Mutations in a minibinder against a Tat pathway signal protein

The starting design is a 65-residue minibinder that rests its first and third helices against a Tat pathway signal protein from Alphaproteobacteria. Every structure and binding outcome described here comes from computation, not from experiment.

Target sequence: MICAAALPLFAVGLCLDREPGAPWVRVQTPGQGPVFVDPTSVRAEGDEKIIRLLDTAETPATSDIYIDLSVNCASPRRAMIVRLTEVKSGKTTEVAPANREPADASDPFMAKLIAFVCDGTPLR

Starting design: MKKFYSFHLQIIKQLVKQYKAIHPEIKYEFDKLKKVVNNPKYTAEEKQKFVDKVYEFVLLFISKD

The predicted pose of the binder on its target:
């Protein structure tokens, strides 16, 4: 019996999401599933800061993914995805600078992430 | 219905921009996804399912590169 058969009455989150543990912090935002953030991963690269996220796979067909964002805290503040790494294989896909674009300002997760990186506002 | 946004959609946008010349199939799927995401008849849950499906599709294409 997989967990899905036990879900109708309780514990839906126990079967739908994996909890990767420390250092990962679950960030839930309205209208989307959780994303995990490593708050200890923040490092400066030039005038920007890099932070790592974890996107856990929903199915066995895909790997968990590390997602690295570059955050510019100067005005206007913006985040851009710069790299994806397949956790299982270590394969890394770099996003070329010309193909990077600022995150959607109306995305509540991105707004929360930028506030954390730039101002120290808690992720919760 | 409130407008649904997801972190996966941002990733799809950037990857489509990077790979559409090599993998035109991902641009085609992204264009279909944009119609779903912008259509108020879809619930947030339905939009999430479409976004997640396209996200996995895009990742499978680029994993082969």
């Amino acid at each position: 019996m997989i967990c899905a058969a036990a879900l109708p009455l309780f514990a839906v989150g126990l079967c739908l999401d994996r909890e990767p543990g420390a250092p990962w912090v679950r960030v839930q935002t309205p209208g989307q599933g959780p994303v995990f953030v490593d708050p200890t991963s923040v490092r400066a690269e030039g005038d920007e800061k890099i932070i790592r996220l974890l996107d856990t796979a929903e199915t066995p067909a895909t790997s968990d993914i590390y997602i690295d964002l570059s955050v510019n805290c100067a005005s206007p503040r913006r985040a851009m995805i710069v790299r994806l790494t397949e956790v299982k294989s270590g394969k890394t896909t770099e996003v070329a600078p010309a193909n990077r674009e600022p995150a959607d300002a109306s995305d509540p997760f991105m707004a929360k992430l930028i506030a954390f990186v730039c101002d120290g506002t808690p992720l919760r | 219905m409130k407008k649904f946004y997801s972190f996966h959609l941002q990733i799809i946008k950037q990857l489509v921009k990077q790979y559409k010349a090599i993998h035109p199939e991902i641009k085609y799927e992204f264009d279909k996804l944009k119609k779903v995401v912008n259509n108020p008849k879809y619930t947030a849950e339905e939009k999430q399912k479409f976004v997640d499906k396209v996200y996995e599709f895009v990742l499978l294409f680029i994993s082969k590169d």

On the binder's first helix, F7, I11 and L15 meet a nonpolar target surface that includes L53, I67, I81 and L84, while binder Q10, Q14 and Q18 hydrogen-bond to the target's backbone. Binder H8 and Y55 both reach target D55, and the end of the third helix lies beside target K91 and T93. Each mutant is made from and compared with the current lead, which at first is the starting design. All mutations are in the binder.

1. Binder H8 lies against target D55 and hydrogen-bonds to it. Does H8N improve predicted recognition of the target? Result: No; predicted recognition is essentially unaffected. N8 makes no lasting contact, but binder K3 gains a salt bridge to target D55, which may offset the loss. The starting design remains the current lead.

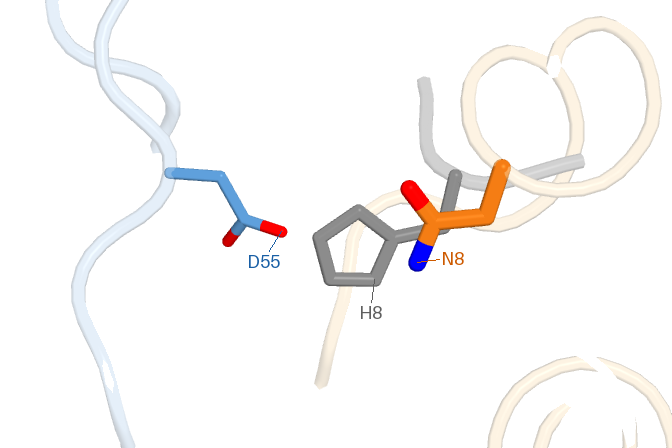
H8N beside target D55, with the old side chain in gray, the new one in orange and the target in blue. The close-ups each come from a single predicted structure, whose polar contacts are dashed; some don't hold up in repeat predictions, and the text doesn't count them.

2. Binder I11 nestles against target I67 and I81. Say we engineer I11Y into the binder: gain, loss, or no real change in predicted binding? Result: A large loss, and I11 stays. The mutant cannot be placed reliably on the target. Tyrosine's long ring and polar hydroxyl probably fit poorly where a compact, nonpolar side chain meets the target's isoleucines.

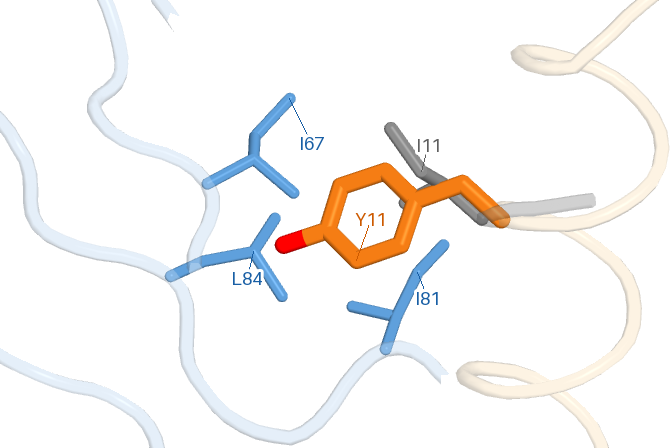
I11Y laid onto the earlier design's pose, with target I67, I81 and L84.

3. Binder I62 touches target T93 and hydrogen-bonds through its backbone to target K91. How does modelled binding shift, if at all, with I62V? Result: It doesn't shift appreciably, so I62 stays. The shorter valine keeps the backbone bond but no longer reaches T93, suggesting that this side-chain contact adds little.

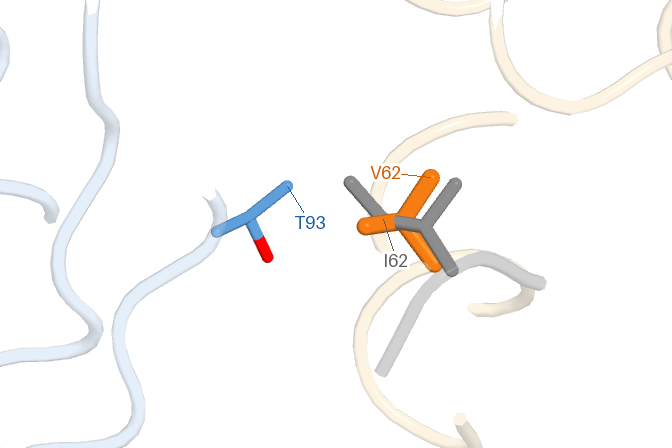
I62V beside target T93.

4. Binder K2 only grazes target G31, while binder Q14 lies against target I81 and R100 and bonds to the backbone of I81 and E101. Might a mutant with K2I and Q14W be expected to bind more poorly? Result: Yes, poorer binding is expected, and neither mutation is kept. No dependable bound arrangement emerges. Crowding by the bulky tryptophan is a plausible cause, but its effect cannot be separated from that of K2I.

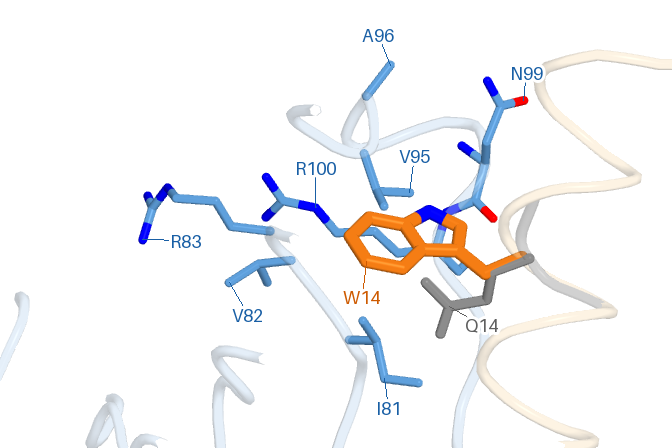
Q14W laid onto the earlier design's pose, among target residues including I81, V95, N99 and R100.

5. Binder Q18 contacts target V95 and N99, hydrogen-bonding to N99 and to the backbone of E94 and A96. How does Q18M alter the way the binder recognises the target? Result: Predicted recognition is about the same, and the current lead stands. Methionine gives up the hydrogen bonds but still lies against V95 and N99. That packing, with a new salt bridge from binder K3 to target D104, may make up the difference.

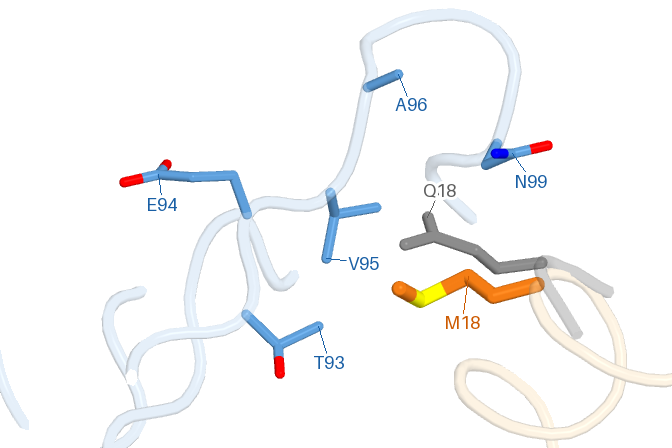
Q18M with target T93, E94, V95, A96 and N99.

6. Binder K64, at the end of the third helix, just brushes target K91. How is computed binding affected by K64Q? Result: It isn't, really, and K64 stays. Glutamine is equally peripheral, so removing a positive charge near the target's lysine probably relieves little repulsion.

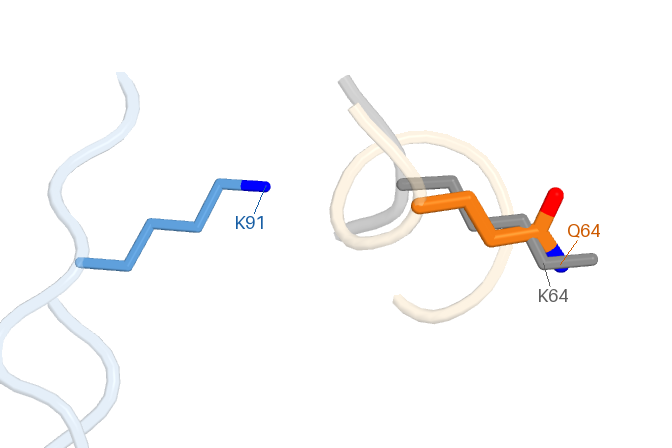
K64Q near target K91.

7. Binder Q14 bonds to the target backbone at I81 and E101 and leans on I81 and R100. Does Q14M confer improved recognition? Result: No; modelled recognition is much the same, and Q14 stays. Methionine retains only the contact with I81. A flexible, nonpolar chain of similar size seems an adequate substitute for the hydrogen-bonding amide.

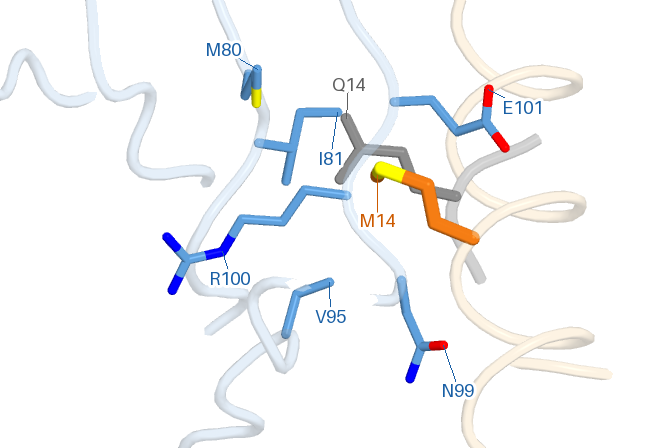
Q14M among target M80, I81, V95, N99, R100 and E101.

8. Binder Q18 touches target V95 and bonds to target N99 and the backbone of E94 and A96. Say we introduce Q18E: gain, loss, or no real change? Result: A predicted gain, and this mutant becomes the current lead. Glutamate loses the E94 bond, keeps the other contacts and also reaches target T93. Binder Y19 gains a hydrogen bond to T93, and binder Q14 bonds to the target backbone at N99 in place of I81. Since E18 forms no salt bridge, the benefit may come from strong hydrogen-bond acceptance and a subtly reseated helix.

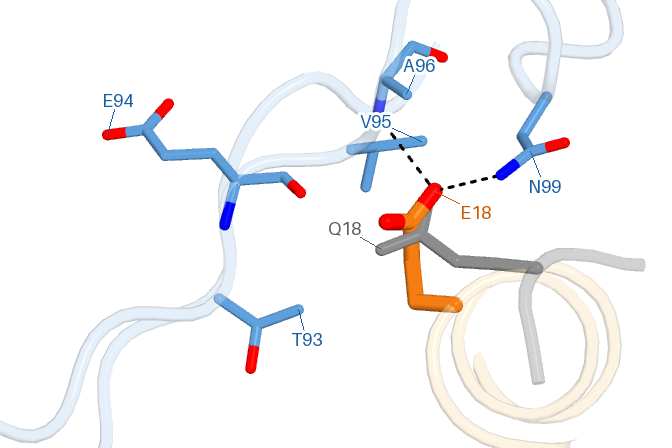
Q18E with target T93, E94, V95, A96 and N99.

9. In the current lead, binder H8 hydrogen-bonds to target D55. Which way does binding shift, if at all, with H8R? Result: Predicted binding shifts upward, and R8 joins E18 in the current lead. Arginine forms salt bridges with target D55 and E58 and bonds to the backbone of target T56. Its reach and positive charge probably suit this acidic patch better than histidine or asparagine can.

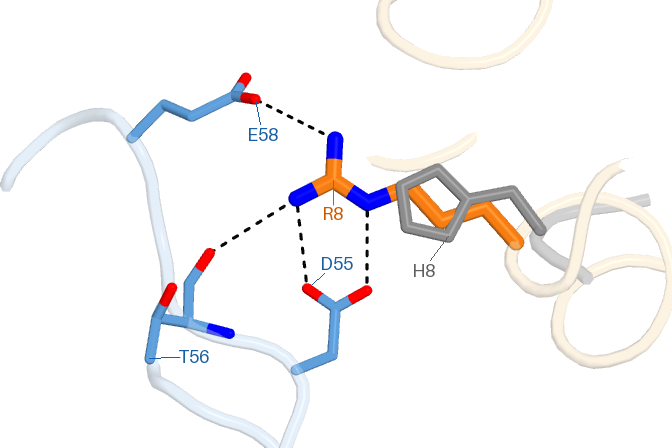
H8R with target D55, T56 and E58.

10. Binder L9 sits on the first helix without any consistent target contact. Might the L9Y mutant be expected to bind more poorly? Result: No; predicted binding is similar, and L9 stays. Tyrosine also stays clear of the target, which probably explains why its bulk is tolerated. Neighbouring binder Q10 loses contact with target I81 and E101 at no evident cost.

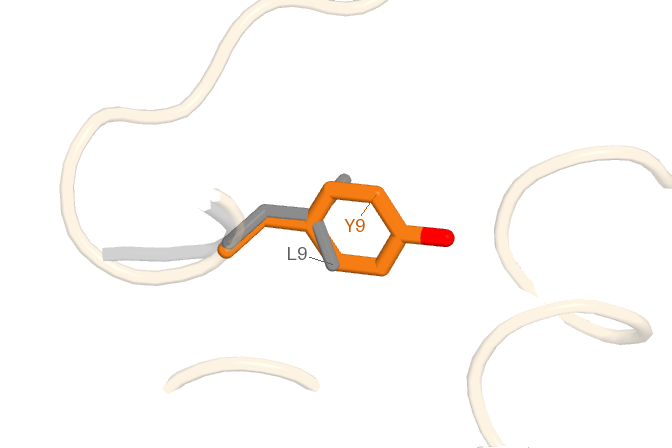
L9Y, with no target residue close enough to be drawn.

11. Binder E18 lies against target T93, V95 and N99, bonding to N99 and the backbone of A96. How does E18P alter recognition? Result: Predicted recognition worsens sharply, and E18 stays. Proline makes only glancing contact with N99. Methionine is tolerated here without hydrogen bonds, so the likelier causes are lost packing and distortion of the first helix, since proline lacks the backbone NH that a helix uses.

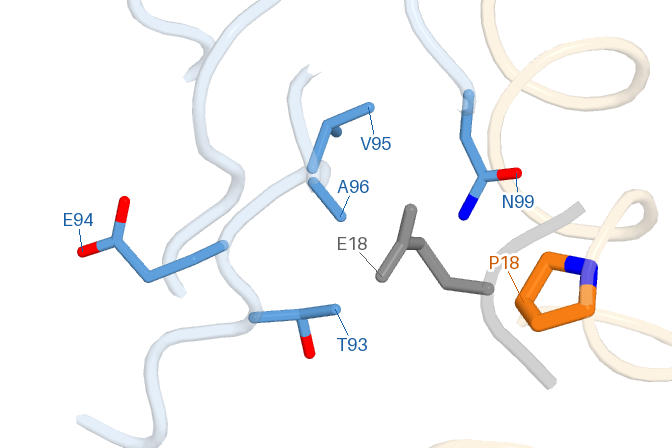
E18P with target T93, E94, V95, A96 and N99.

12. Binder Q10 touches target I81 and bonds to the backbone of target E101, while binder L59 rests on target T62 and I65. How is computed binding affected by Q10K together with L59I? Result: Positively, and both enter the current lead. K10 forms a salt bridge with target D107, and I59 keeps the same partners as leucine. Binder F7 also gains a backbone-to-backbone bond with target G31. The new charge pair may help, as may the reshaped packing, but neither mutation is tested alone.

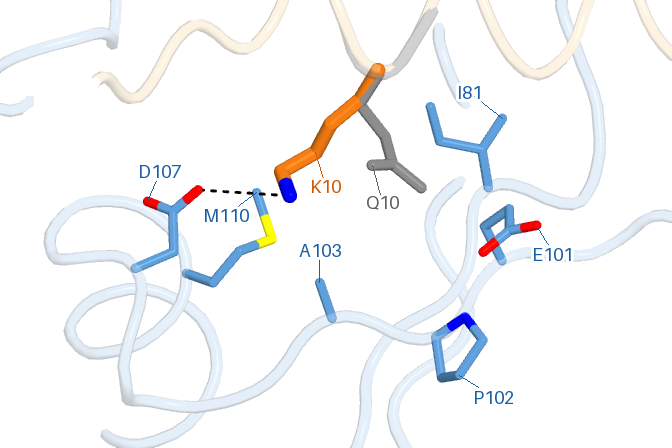
Q10K among target I81, E101, P102, A103, D107 and M110.

13. Binder F7 is surrounded by target V35, L53, I67, I81, F109 and M110, and its backbone bonds to target G31. Does F7T confer improved recognition? Result: No, predicted recognition is far worse, and F7 stays. The mutant has no trustworthy position on the target. Small, polar threonine presumably leaves empty much of the hydrophobic pocket that the ring fills.

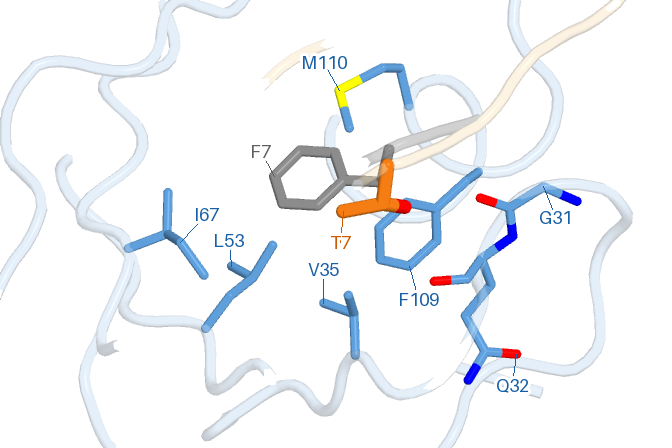
F7T laid onto the earlier design's pose, with target residues including V35, L53, I67, F109 and M110.

14. Binder R8 pairs with target D55 and E58, touches P34 and bonds to the backbone of T56. Say we engineer in R8N: gain, loss, or no real change? Result: A predicted loss, so R8 stays. Asparagine scarcely reaches D55, and the salt bridges vanish. It matches histidine in mutant 1 but falls short of arginine here, which supports the value of a long, positive side chain.

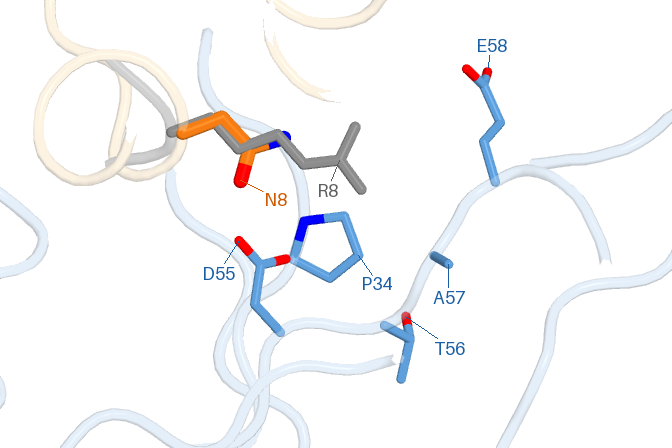
R8N with target P34, D55, T56, A57 and E58.

15. Binder S6, in the loop before the first helix, lightly brushes target G31. Can you tell how modelled binding shifts, if at all, with S6R? Result: It shifts downward, and S6 stays. Arginine finds no stable partner, and adjacent binder Y5 loses its contacts with target S106, D107 and P108. Position 6's own contacts do not explain the drop; the larger residue may rearrange the loop.

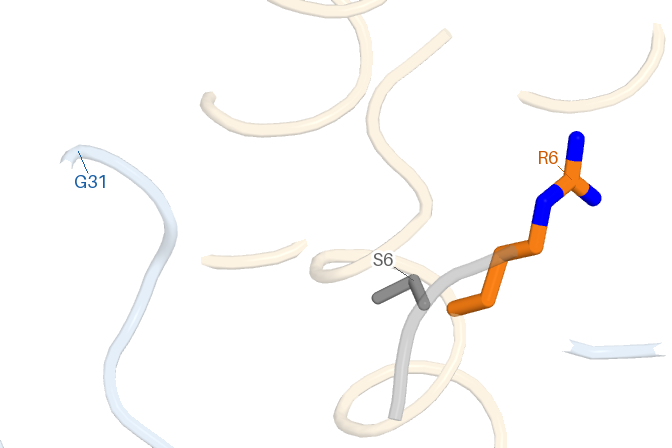
S6R near target G31.

16. Binder Y5 lies against target D107 and P108 and bonds to the backbone of target S106. Might Y5F be expected to weaken binding? Result: No; similar binding is expected, and Y5 stays. Phenylalanine lacks the hydrogen bond but lies along target D104, S106, D107 and P108, so the ring seems sufficient. Binder K10 loses its salt bridge to target D107 while binder K3 gains one to target D104, possibly an even trade.

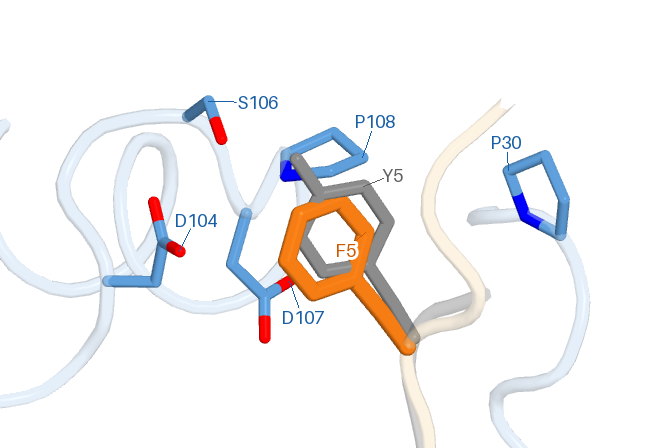
Y5F with target P30, D104, S106, D107 and P108.

17. Binder E18 contacts target T93, V95, A96 and N99, and binder Y19 both touches and hydrogen-bonds to T93. How do E18Q and Y19F together alter recognition? Result: Predicted recognition worsens, and neither is kept. Q18 regains the bond to the backbone of target E94 but no longer rests against T93 or N99, while F19 touches T93 without bonding to it. Mutant 8 suggests that giving up glutamate contributes, but the share due to Y19F is unknown.

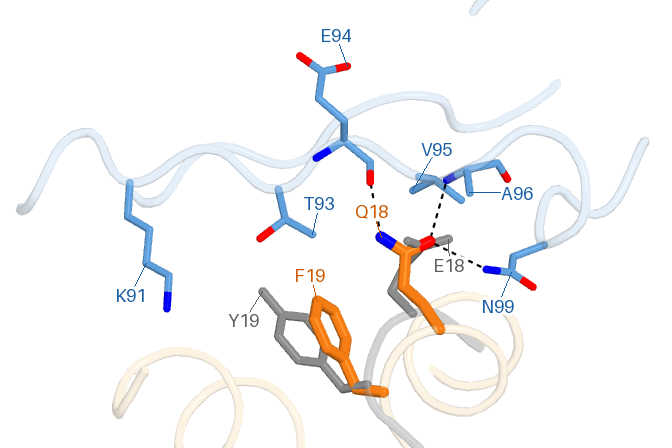
E18Q and Y19F with target K91, T93, E94, V95, A96 and N99.

The best design in the series is mutant 12, which carries H8R, Q10K, Q18E and L59I. Its interface is confidently modelled, and its predicted binding is far better than that of the starting design.

Final design: MKKFYSFRLKIIKQLVKEYKAIHPEIKYEFDKLKKVVNNPKYTAEEKQKFVDKVYEFVILFISKD

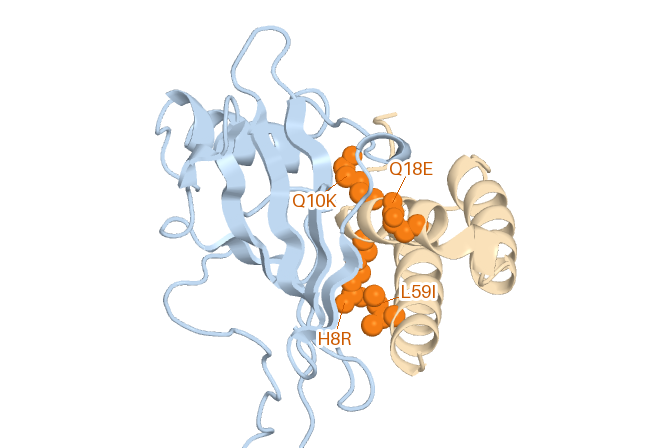
The whole final complex, with the target in pale blue, the binder in pale orange and the side chains that differ from the start as orange spheres.

Against this target, the predictions favor a first helix with a hydrophobic centre and charged or polar edges. At the centre, they favor an aromatic ring at binder position 7 for the pocket around target L53, I67 and F109, and a compact aliphatic residue at position 11. At the edges, they favor arginine at position 8 for target D55 and E58, and glutamate at position 18 for target A96 and N99, with binder Y19 beside it. Lysine at position 10, facing target D107, and isoleucine at position 59, on target T62 and I65, are supported only as a pair.

The predictions tolerate the changes tried at binder positions 5, 9, 62 and 64, as well as methionine in place of glutamine at 14 or 18. They argue most strongly against a small polar residue at 7, a bulky ring at 11 and proline at 18. They also disfavor a short, neutral residue in place of R8, arginine at 6, and the combinations of K2I with Q14W and E18Q with Y19F.